Stepwise mutation of a nanobody against a Bacillaceae recombinase family protein

Target, a recombinase family protein from Bacillaceae (possibly a single domain): MENQEIRAAIYCRTTANNYINLYDQQQKLKKYTNKMGITQIEIFQDMVNSQSFKNRPALNQLLQLTYEKQFDVVIIDSLSRISRYVKECEKICNELYKNNVTLIVHDLICGGSLYE

Starting nanobody, numbered sequentially along the chain: QVQLQESGGGLVQAGGSLRLSCTVSGRLFSHSILGWFRQAAGKGREFVAAMIWRVGITYHTDSVKGRFTISKDSAKNTMYLQMNSLKPEDTAVYYCAHVDHAIFGISPEEYDNWGQGTQVTVSS

A model of the two together, with the target as the first chain:
């Protein structure tokens, strides 16, 4: 209830032509975000193939917008969605921290032993 | 340097209510994360609920959703856990915990500072 003015960004990423996975990821994260009472949601999504793995325009746009103080939280399915490389994940997390943006990682929350 | 002190535990009948408090000494930032964990006898610490301090986003584990409500009083630097419709399986030592971290987490290993705990006992 007090969360309805929170500005959230959902970031999704999958391989090229995997539209079903992207849609499922988006729907899962939307439901999760709505359960937290967040209604101001913007969705960013990338489809990456093996030859364009480094080309992530939606992630780059999202990071620029967090630098411009447009979001309070970023929601992703797993850390691998933003990078498979630990150092890049650390850099991104540090940028989010400096800009007062909390990263919510659905996989880390839903990884409890009783349910998985 | 953040220090945490829990209070409000006690003995209560099933179906009753308690409110726990966690008073924080030290500075809390907008991105500070405060959580409630509990530890039943012979078990590890399990996540109950957490909040992102300034923005007010909260998350509750499924077993307490609808029964427990996390809240705060910013002027008193205090987080609360309102526990309603208590069940014997809610019996545990309840801990508050704190971390200044970019990632919202529910694992005890993600939290740096802990209170000493307060006992909640629910009799049938």
């Amino acid at each position: 209830m007090e969360n309805q003015e929170i500005r959230a960004a959902i970031y999704c990423r999958t391989t090229a032509n995997n539209y079903i996975n992207l849609y499922d990821q988006q729907q899962k994260l939307k439901k999760y975000t709505n359960k937290m009472g967040i209604t101001q949601i913007e969705i960013f999504q990338d489809m990456v193939n093996s030859q364009s793995f480094k080309n992530r325009p939606a992630l780059n746009q999202l990071l620029q917008l967090t630098y411009e103080k447009q979001f309070d939280v970023v929601i992703i399915d797993s850390l691998s969605r933003i990078s498979r490389y630990v150092k890049e994940c650390e850099k991104i997390c540090n940028e989010l921290y400096k800009n007062n943006v909390t990263l919510i990682v659905h996989d880390l929350i839903c990884g409890g032993s009783l349910y998985e | 340097q953040v220090q945490l002190q829990e209070s409000g535990g006690g003995l209560v009948q099933a179906g009753g209510s308690l409110r726990l408090s966690c008073t924080v000494s030290g500075r809390l930032f907008s991105h500070s994360i405060l959580g409630w964990f509990r530890q039943a006898a012979g078990k590890g610490r399990e996540f109950v609920a957490a909040m992102i301090w300034r923005v007010g986003i909260t998350y509750h584990t499924d077993s307490v959703k609808g029964r427990f409500t996390i809240s705060k009083d910013s002027a008193k630097n205090t987080m609360y856990l309102q526990m309603n419709s208590l069940k014997p399986e809610d019996t545990a030592v309840y801990y508050c915990a704190h971390v200044d971290h970019a990632i919202f987490g529910i694992s005890p290993e993600e939290y740096d500072n802990w209170g000493q705990g307060t006992q909640v006992t629910v009799s049938s």

All structures and effects on binding described here came from calculation rather than experiment.

Step 1. The mutation p.His31Asn replaced a CDR1 histidine that lay against target Tyr97 and hydrogen-bonded to both Tyr97 and Asn100. The variant came out ahead in the prediction and became the working design. Asn31 touched the same target residues and formed a hydrogen bond to the Tyr97 backbone. Its short amide side chain was probably well placed to reach the main chain there.

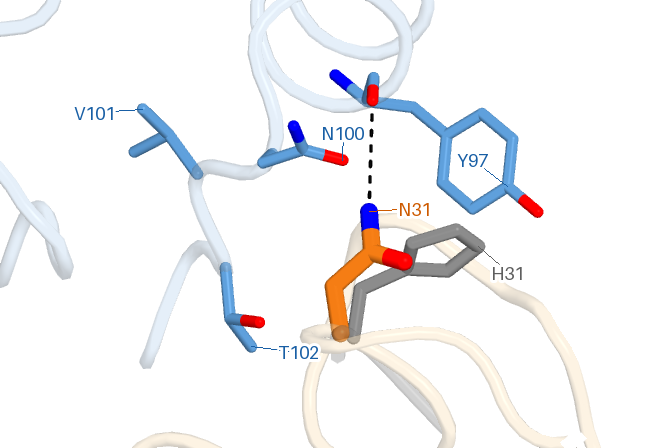
The p.His31Asn site, with the old side chain in gray, the new one in orange, and target Tyr97, Asn100, Val101 and Thr102 in blue. In every panel, a dashed line is a polar contact in that particular model; the text follows the consensus of the predictions, so the two can differ.

Step 2. In CDR3, p.Ile103Leu altered a residue that contacted target Cys93 and Leu103. It was predicted to be neutral and was not kept. The new leucine reached target Leu103, Val105 and Leu108 but left Cys93, while binder Ala102 gained target Leu96. One set of hydrophobic contacts was apparently traded for another of similar value.

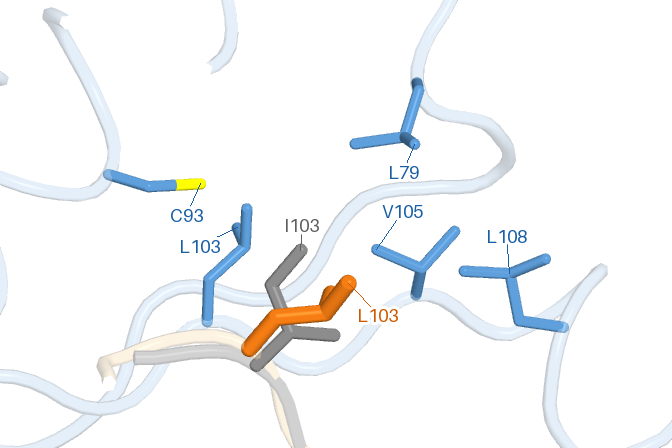
Binder p.Ile103Leu among target Leu79, Cys93, Leu103, Val105 and Leu108.

Step 3. The mutations p.Tyr59Val (CDR2) and p.Glu110Tyr (CDR3) were made together. Tyr59 had rested on target Tyr32 and Ile109, whereas Glu110 had no consistent partner on the target. The calculation favored the pair, and both were carried forward. Val59 retained only the Ile109 contact, Tyr110 made no lasting contact, and binder Val55 lost target Asp72. These contacts did not explain the gain, which could not be assigned to either mutation.

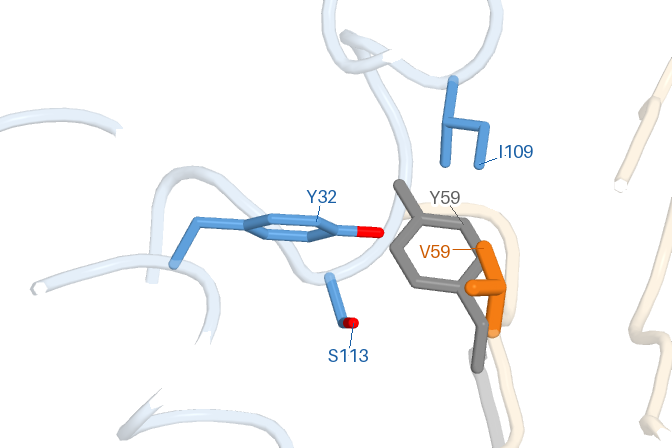
Binder p.Tyr59Val with target Tyr32, Ile109 and Ser113.

Step 4. In CDR1, p.Ile33Pro changed a residue with no persistent target contact, while in CDR2, p.Val55Arg changed one that touched target Ile6. The combination was computed to be strongly unfavorable and was discarded. No reliable model of the complex emerged. Proline may have distorted the binder's backbone, or the long, charged arginine may have fitted poorly beside Ile6; the two possibilities were not separated.

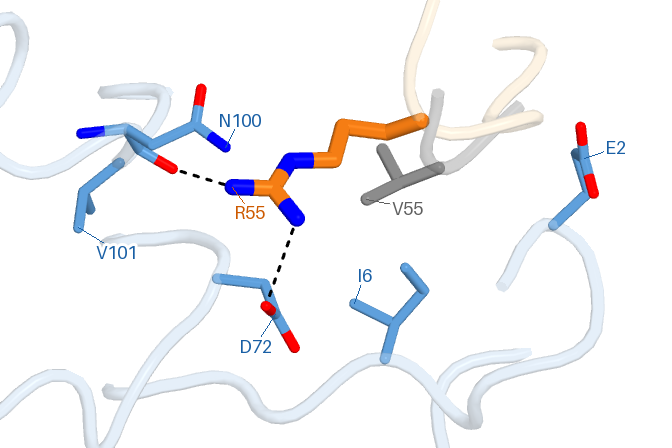
Binder p.Val55Arg near target Glu2, Ile6, Asp72 and Asn100.

Step 5. The CDR3 mutation p.Ile106Glu replaced a side chain that only grazed target Leu108 and Ile109. It came out far behind in the prediction, so Ile106 stayed. Glu106 contacted target Ile109 and Cys110 and hydrogen-bonded to the Cys110 backbone, and binder Ser30 gained a hydrogen bond to target Asn100. The cost of placing a carboxylate against a hydrophobic surface probably outweighed these additions.

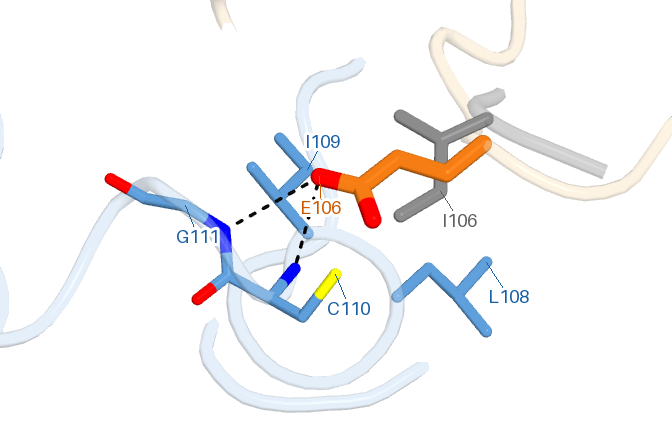
Binder p.Ile106Glu beside target Leu108, Ile109, Cys110 and Gly111.

Step 6. The same isoleucine, still in light contact with target Leu108 and Ile109, was exchanged by p.Ile106Tyr. This was predicted to be highly deleterious and was not adopted. The binder could not be placed with confidence, leaving the new contacts unknown. A large aromatic ring with a polar hydroxyl may have been too bulky for the site.

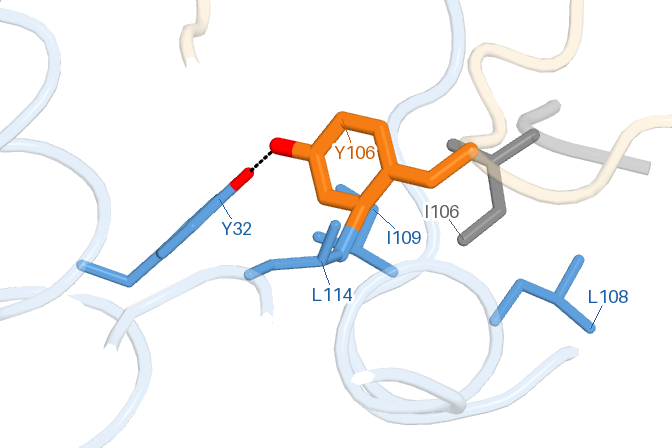
Binder p.Ile106Tyr with target Tyr32, Leu108, Ile109 and Leu114.

Step 7. The CDR2 mutation p.Ile57Val shortened a residue lying against target Ile6 and Ile38, and was paired with p.Ile106Glu at the edge of target Leu108 and Ile109. The calculation strongly disfavored the pair, and the working design was unchanged. No dependable binding arrangement was found. Glu106 alone had incurred a large penalty in step 5 and could have accounted for this result, so the effect of Val57 remained unresolved.

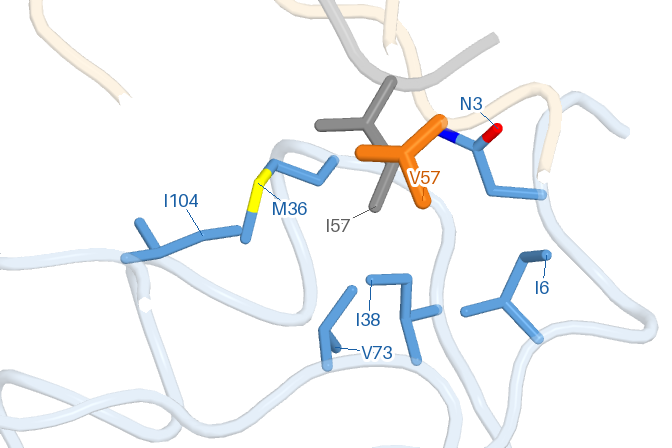
Binder p.Ile57Val among target Ile6, Met36, Ile38, Val73 and Ile104.

Step 8. In CDR3, p.Phe104Arg replaced a residue that leaned on target Ile104 and shared a main-chain hydrogen bond with target Leu103. The variant fell far behind in the prediction and was dropped. Its position on the target was too uncertain for contacts to be assigned. Arginine could in principle have made the same backbone bond, which suggested that the penalty came from putting a charge in place of a ring on a hydrophobic strand.

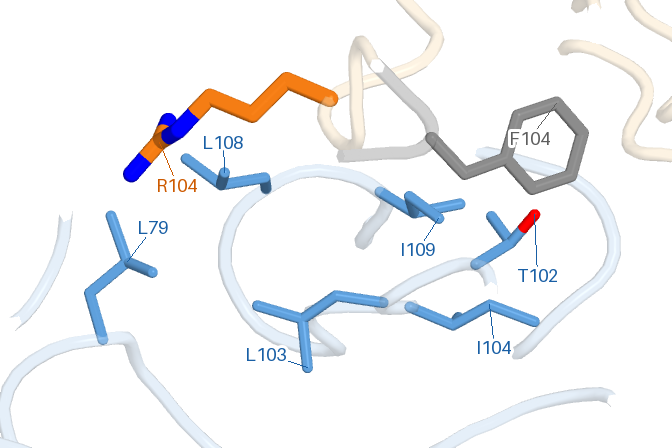
Binder p.Phe104Arg, laid onto the earlier design's pose, with target Thr102, Leu103, Ile104 and Ile109.

Step 9. The reversion p.Asn31His removed the CDR1 asparagine that touched target Tyr97 and Asn100 and bonded to the Tyr97 backbone. It was computed to be unfavorable, and Asn31 was retained. His31 still touched both residues, but its hydrogen bond went to Asn100. In agreement with step 1, the bond to the Tyr97 backbone appeared to be the more valuable one.

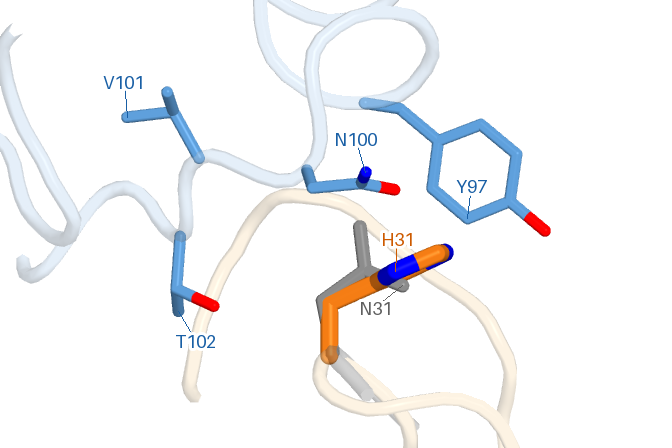
Binder p.Asn31His beside target Tyr97, Asn100, Val101 and Thr102.

Step 10. The mutation p.Ala102Leu enlarged a CDR3 residue that sat against target Cys93 and Tyr97 and was hydrogen-bonded, backbone to backbone, to target Leu103. A strongly deleterious effect was predicted, and alanine was kept. Leu102 preserved these interactions and added target Asn94. Elsewhere, binder Asp100 lost contact with target Tyr97, and binder Ser30 gained a hydrogen bond to target Asn100. The branched leucine may have crowded the target helix and shifted the neighboring part of CDR3.

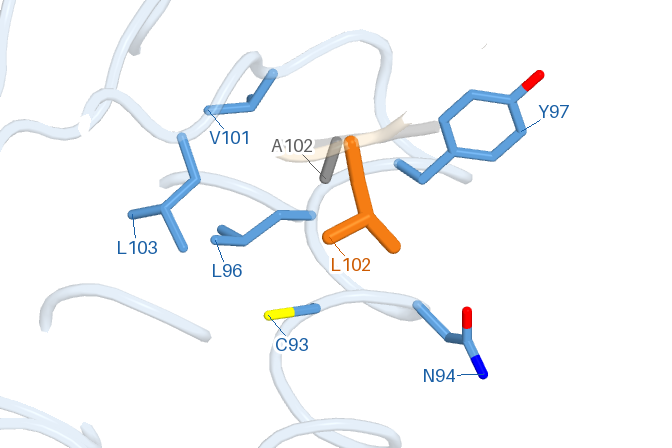
Binder p.Ala102Leu with target Cys93, Asn94, Tyr97 and Leu103.

Step 11. In CDR2, p.Ile57Phe replaced the isoleucine that contacted target Ile6 and Ile38. The mutation was predicted to be beneficial and entered the working design. Phe57 kept both partners and extended to target Asn3, Met36 and Ile104. The backbone of binder Thr58 gained a hydrogen bond to target Asn3, framework Lys65 bonded to the backbone of target Lys35, and binder Val55 regained target Asp72. Binder Val59 and Phe104 lost their contacts with target Ile109 and Ile104, respectively. The ring probably filled this largely hydrophobic patch more completely than isoleucine had.

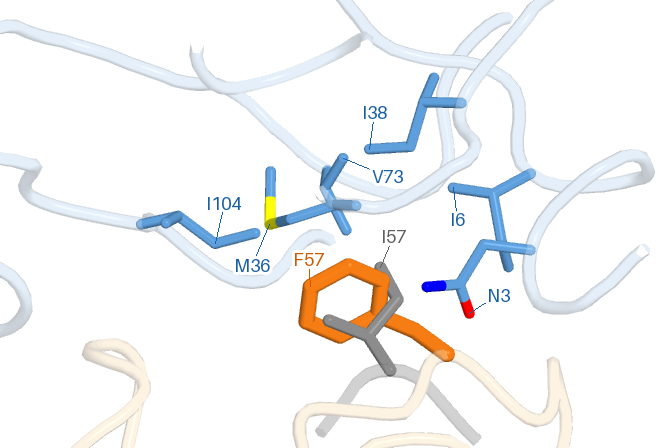
Binder p.Ile57Phe among target Asn3, Ile6, Met36, Ile38 and Ile104.

Step 12. The mutations p.Asn31Phe (CDR1) and p.Ile52Pro (CDR2) were combined. Asn31 had engaged target Tyr97 and Asn100, and Ile52 had touched target Thr102. The pair was heavily disfavored by the calculation and was set aside. Phe31 contacted only Tyr97, without the backbone hydrogen bond, while Pro52 still met Thr102. Binder Val55 lost target Ile6 and Asp72, although binder Ser30, Phe57 and Phe104 gained interactions with target Asn100, Val73 and Ile109, respectively. The missing hydrogen bond, a change in CDR2 shape caused by proline, or both may have been responsible.

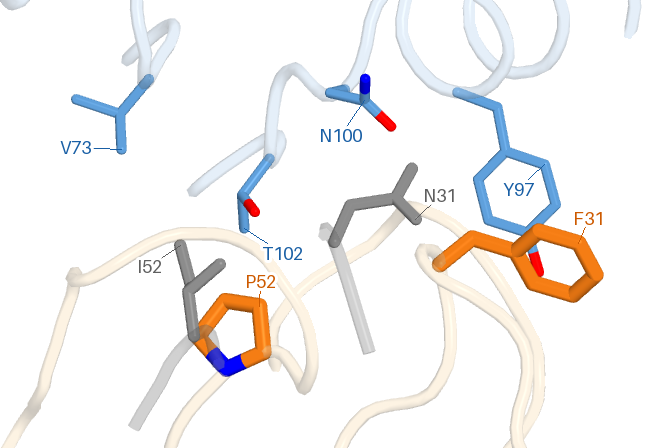
Binder p.Asn31Phe and p.Ile52Pro with target Val73, Tyr97, Asn100 and Thr102.

Step 13. Here p.Asn31His, at the CDR1 residue bonded to the backbone of target Tyr97, accompanied p.Phe57Val, at the CDR2 residue spanning target Asn3, Ile6, Met36, Ile38 and Ile104. In the prediction this variant came out far behind, and neither mutation was kept. His31 hydrogen-bonded to target Asn100 instead, and Val57 merely brushed Met36, Ile38 and Ile104. Binder Thr58 and Lys65 lost their hydrogen bonds, and binder Phe104 exchanged target Thr102 for Ile104. His31 alone had cost less in step 9, albeit in an earlier background, so vacating the hydrophobic patch probably added to the penalty.

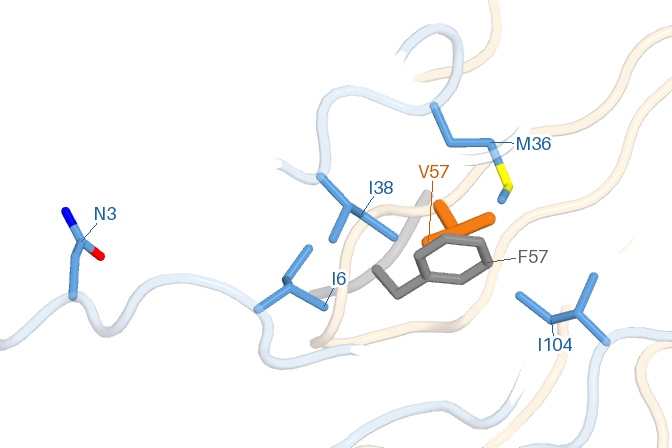
Binder p.Phe57Val with target Asn3, Ile6, Met36, Ile38 and Ile104.

Step 14. The mutation p.Ile106Val trimmed the CDR3 residue that now rested on target Ile109. It came out about level in the prediction, and Ile106 remained. Val106 maintained the Ile109 contact. Taken with steps 5 and 6, this suggested that the site accepted modest aliphatic side chains much more readily than a charged or large aromatic one.

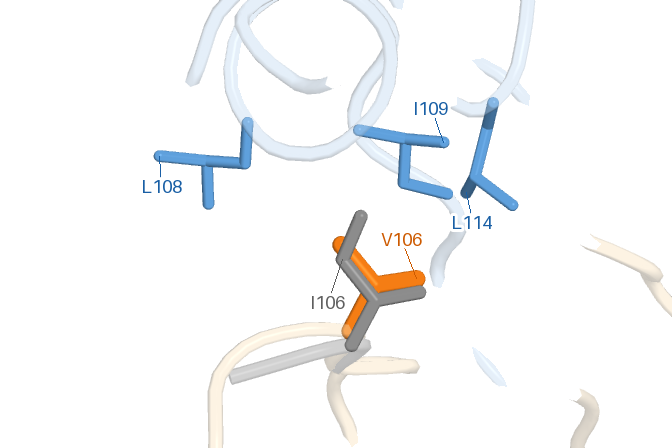
Binder p.Ile106Val beside target Leu108, Ile109 and Leu114.

Step 15. In CDR1, p.Asn31Asp put a carboxylate in place of the amide that touched target Tyr97 and Asn100 and bonded to the Tyr97 backbone. The calculation disfavored the change, which was not retained. Asp31 still touched Tyr97 but lost the hydrogen bond and the Asn100 contact, and binder Phe104 lost target Thr102. Aspartate has nearly the shape of asparagine but lacks its hydrogen-bond donor, implying that donation to the backbone mattered, although the new charge may also have contributed.

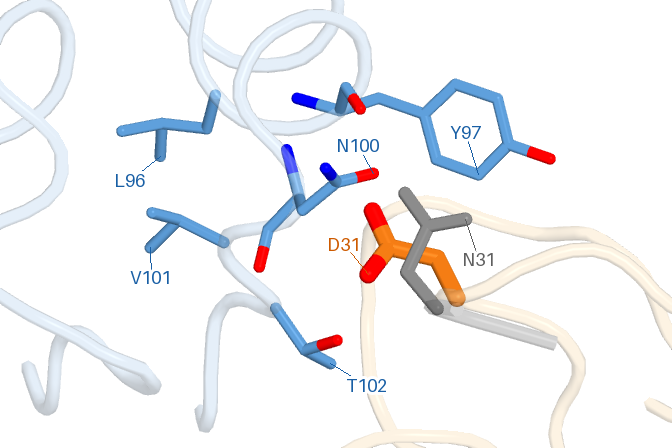
Binder p.Asn31Asp near target Leu96, Tyr97, Asn100 and Thr102.

Step 16. The CDR2 mutation p.Val59Phe enlarged a residue that by then made only marginal contact with target Met36. A neutral effect was predicted, and valine stayed in the working design. Phe59 settled against target Met36 and Ile109, but binder Val55 lost target Ile6 and binder Lys65 lost its bond to the backbone of target Lys35. The local gains may have been offset by these losses.

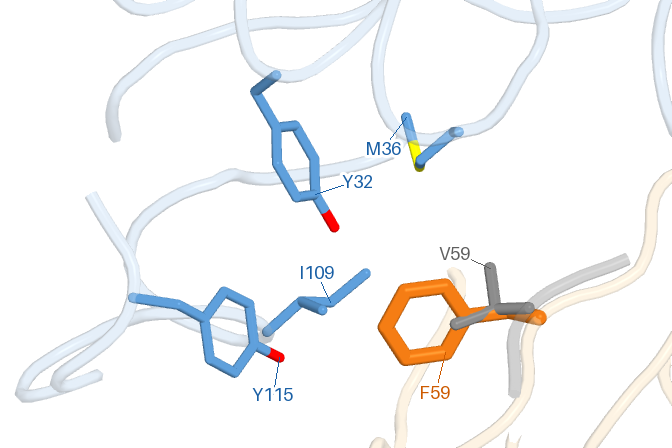
Binder p.Val59Phe with target Tyr32, Met36, Ile109 and Tyr115.

Step 17. In CDR3, p.Ala102Gln replaced the alanine that touched target Cys93 and Tyr97 and shared a backbone hydrogen bond with target Leu103. The calculation neither favored nor disfavored it, and Ala102 was retained. Gln102 kept those interactions and added a hydrogen bond to target Asn94, while binder Ile103 exchanged target Cys93 for Leu79. Size alone therefore did not explain the leucine penalty in step 10. Glutamine, being flexible and polar at its tip, probably suited the surroundings of Asn94 better.

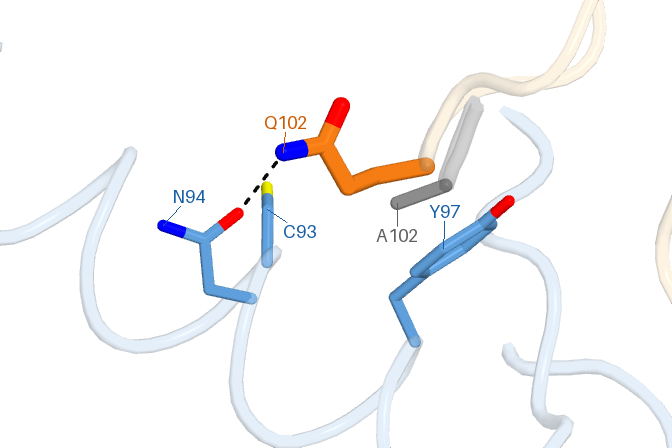
Binder p.Ala102Gln beside target Cys93, Asn94 and Tyr97.

The best design overall was the working design from step 11, carrying p.His31Asn, p.Ile57Phe, p.Tyr59Val and p.Glu110Tyr. It came out far ahead of the starting nanobody in the prediction, and its interface was modelled with confidence.

Final nanobody: QVQLQESGGGLVQAGGSLRLSCTVSGRLFSNSILGWFRQAAGKGREFVAAMIWRVGFTVHTDSVKGRFTISKDSAKNTMYLQMNSLKPEDTAVYYCAHVDHAIFGISPEYYDNWGQGTQVTVSS

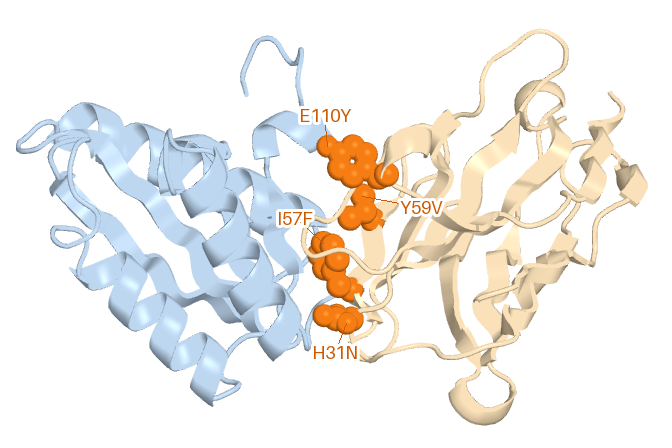
The whole final complex, with the target in pale blue, the binder in pale orange, and side chains that differ from the start as orange spheres.

Overall, the predictions favored a binder whose CDR3 lay along a target strand, with Ala102 and Phe104 making backbone hydrogen bonds to target Leu103. Nonpolar side chains suited this segment: isoleucine or leucine at binder position 103, phenylalanine at 104, and isoleucine or valine at 106. Position 102 accepted alanine or glutamine. The gains traceable to single mutations came from an amide at binder position 31, bonded to the backbone of target Tyr97, and an aromatic ring at 57, covering target Ile6, Met36, Ile38 and Ile104. Binder Ile52 and Val55 supplied further packing, and position 59 tolerated valine or phenylalanine. Framework Asp62 and Lys65 engaged target Lys35 through a salt bridge and a hydrogen bond to its backbone, respectively.

The predictions argued against histidine or aspartate at binder position 31, leucine at 102, arginine at 104, and glutamate or tyrosine at 106. Binder Phe31, Pro33, Pro52, Arg55 and Val57 appeared only in disfavored pairs, so their individual effects remained uncertain. Added contacts did not by themselves improve a design; the calculation favored side chains whose shape and polarity matched the target surface they met.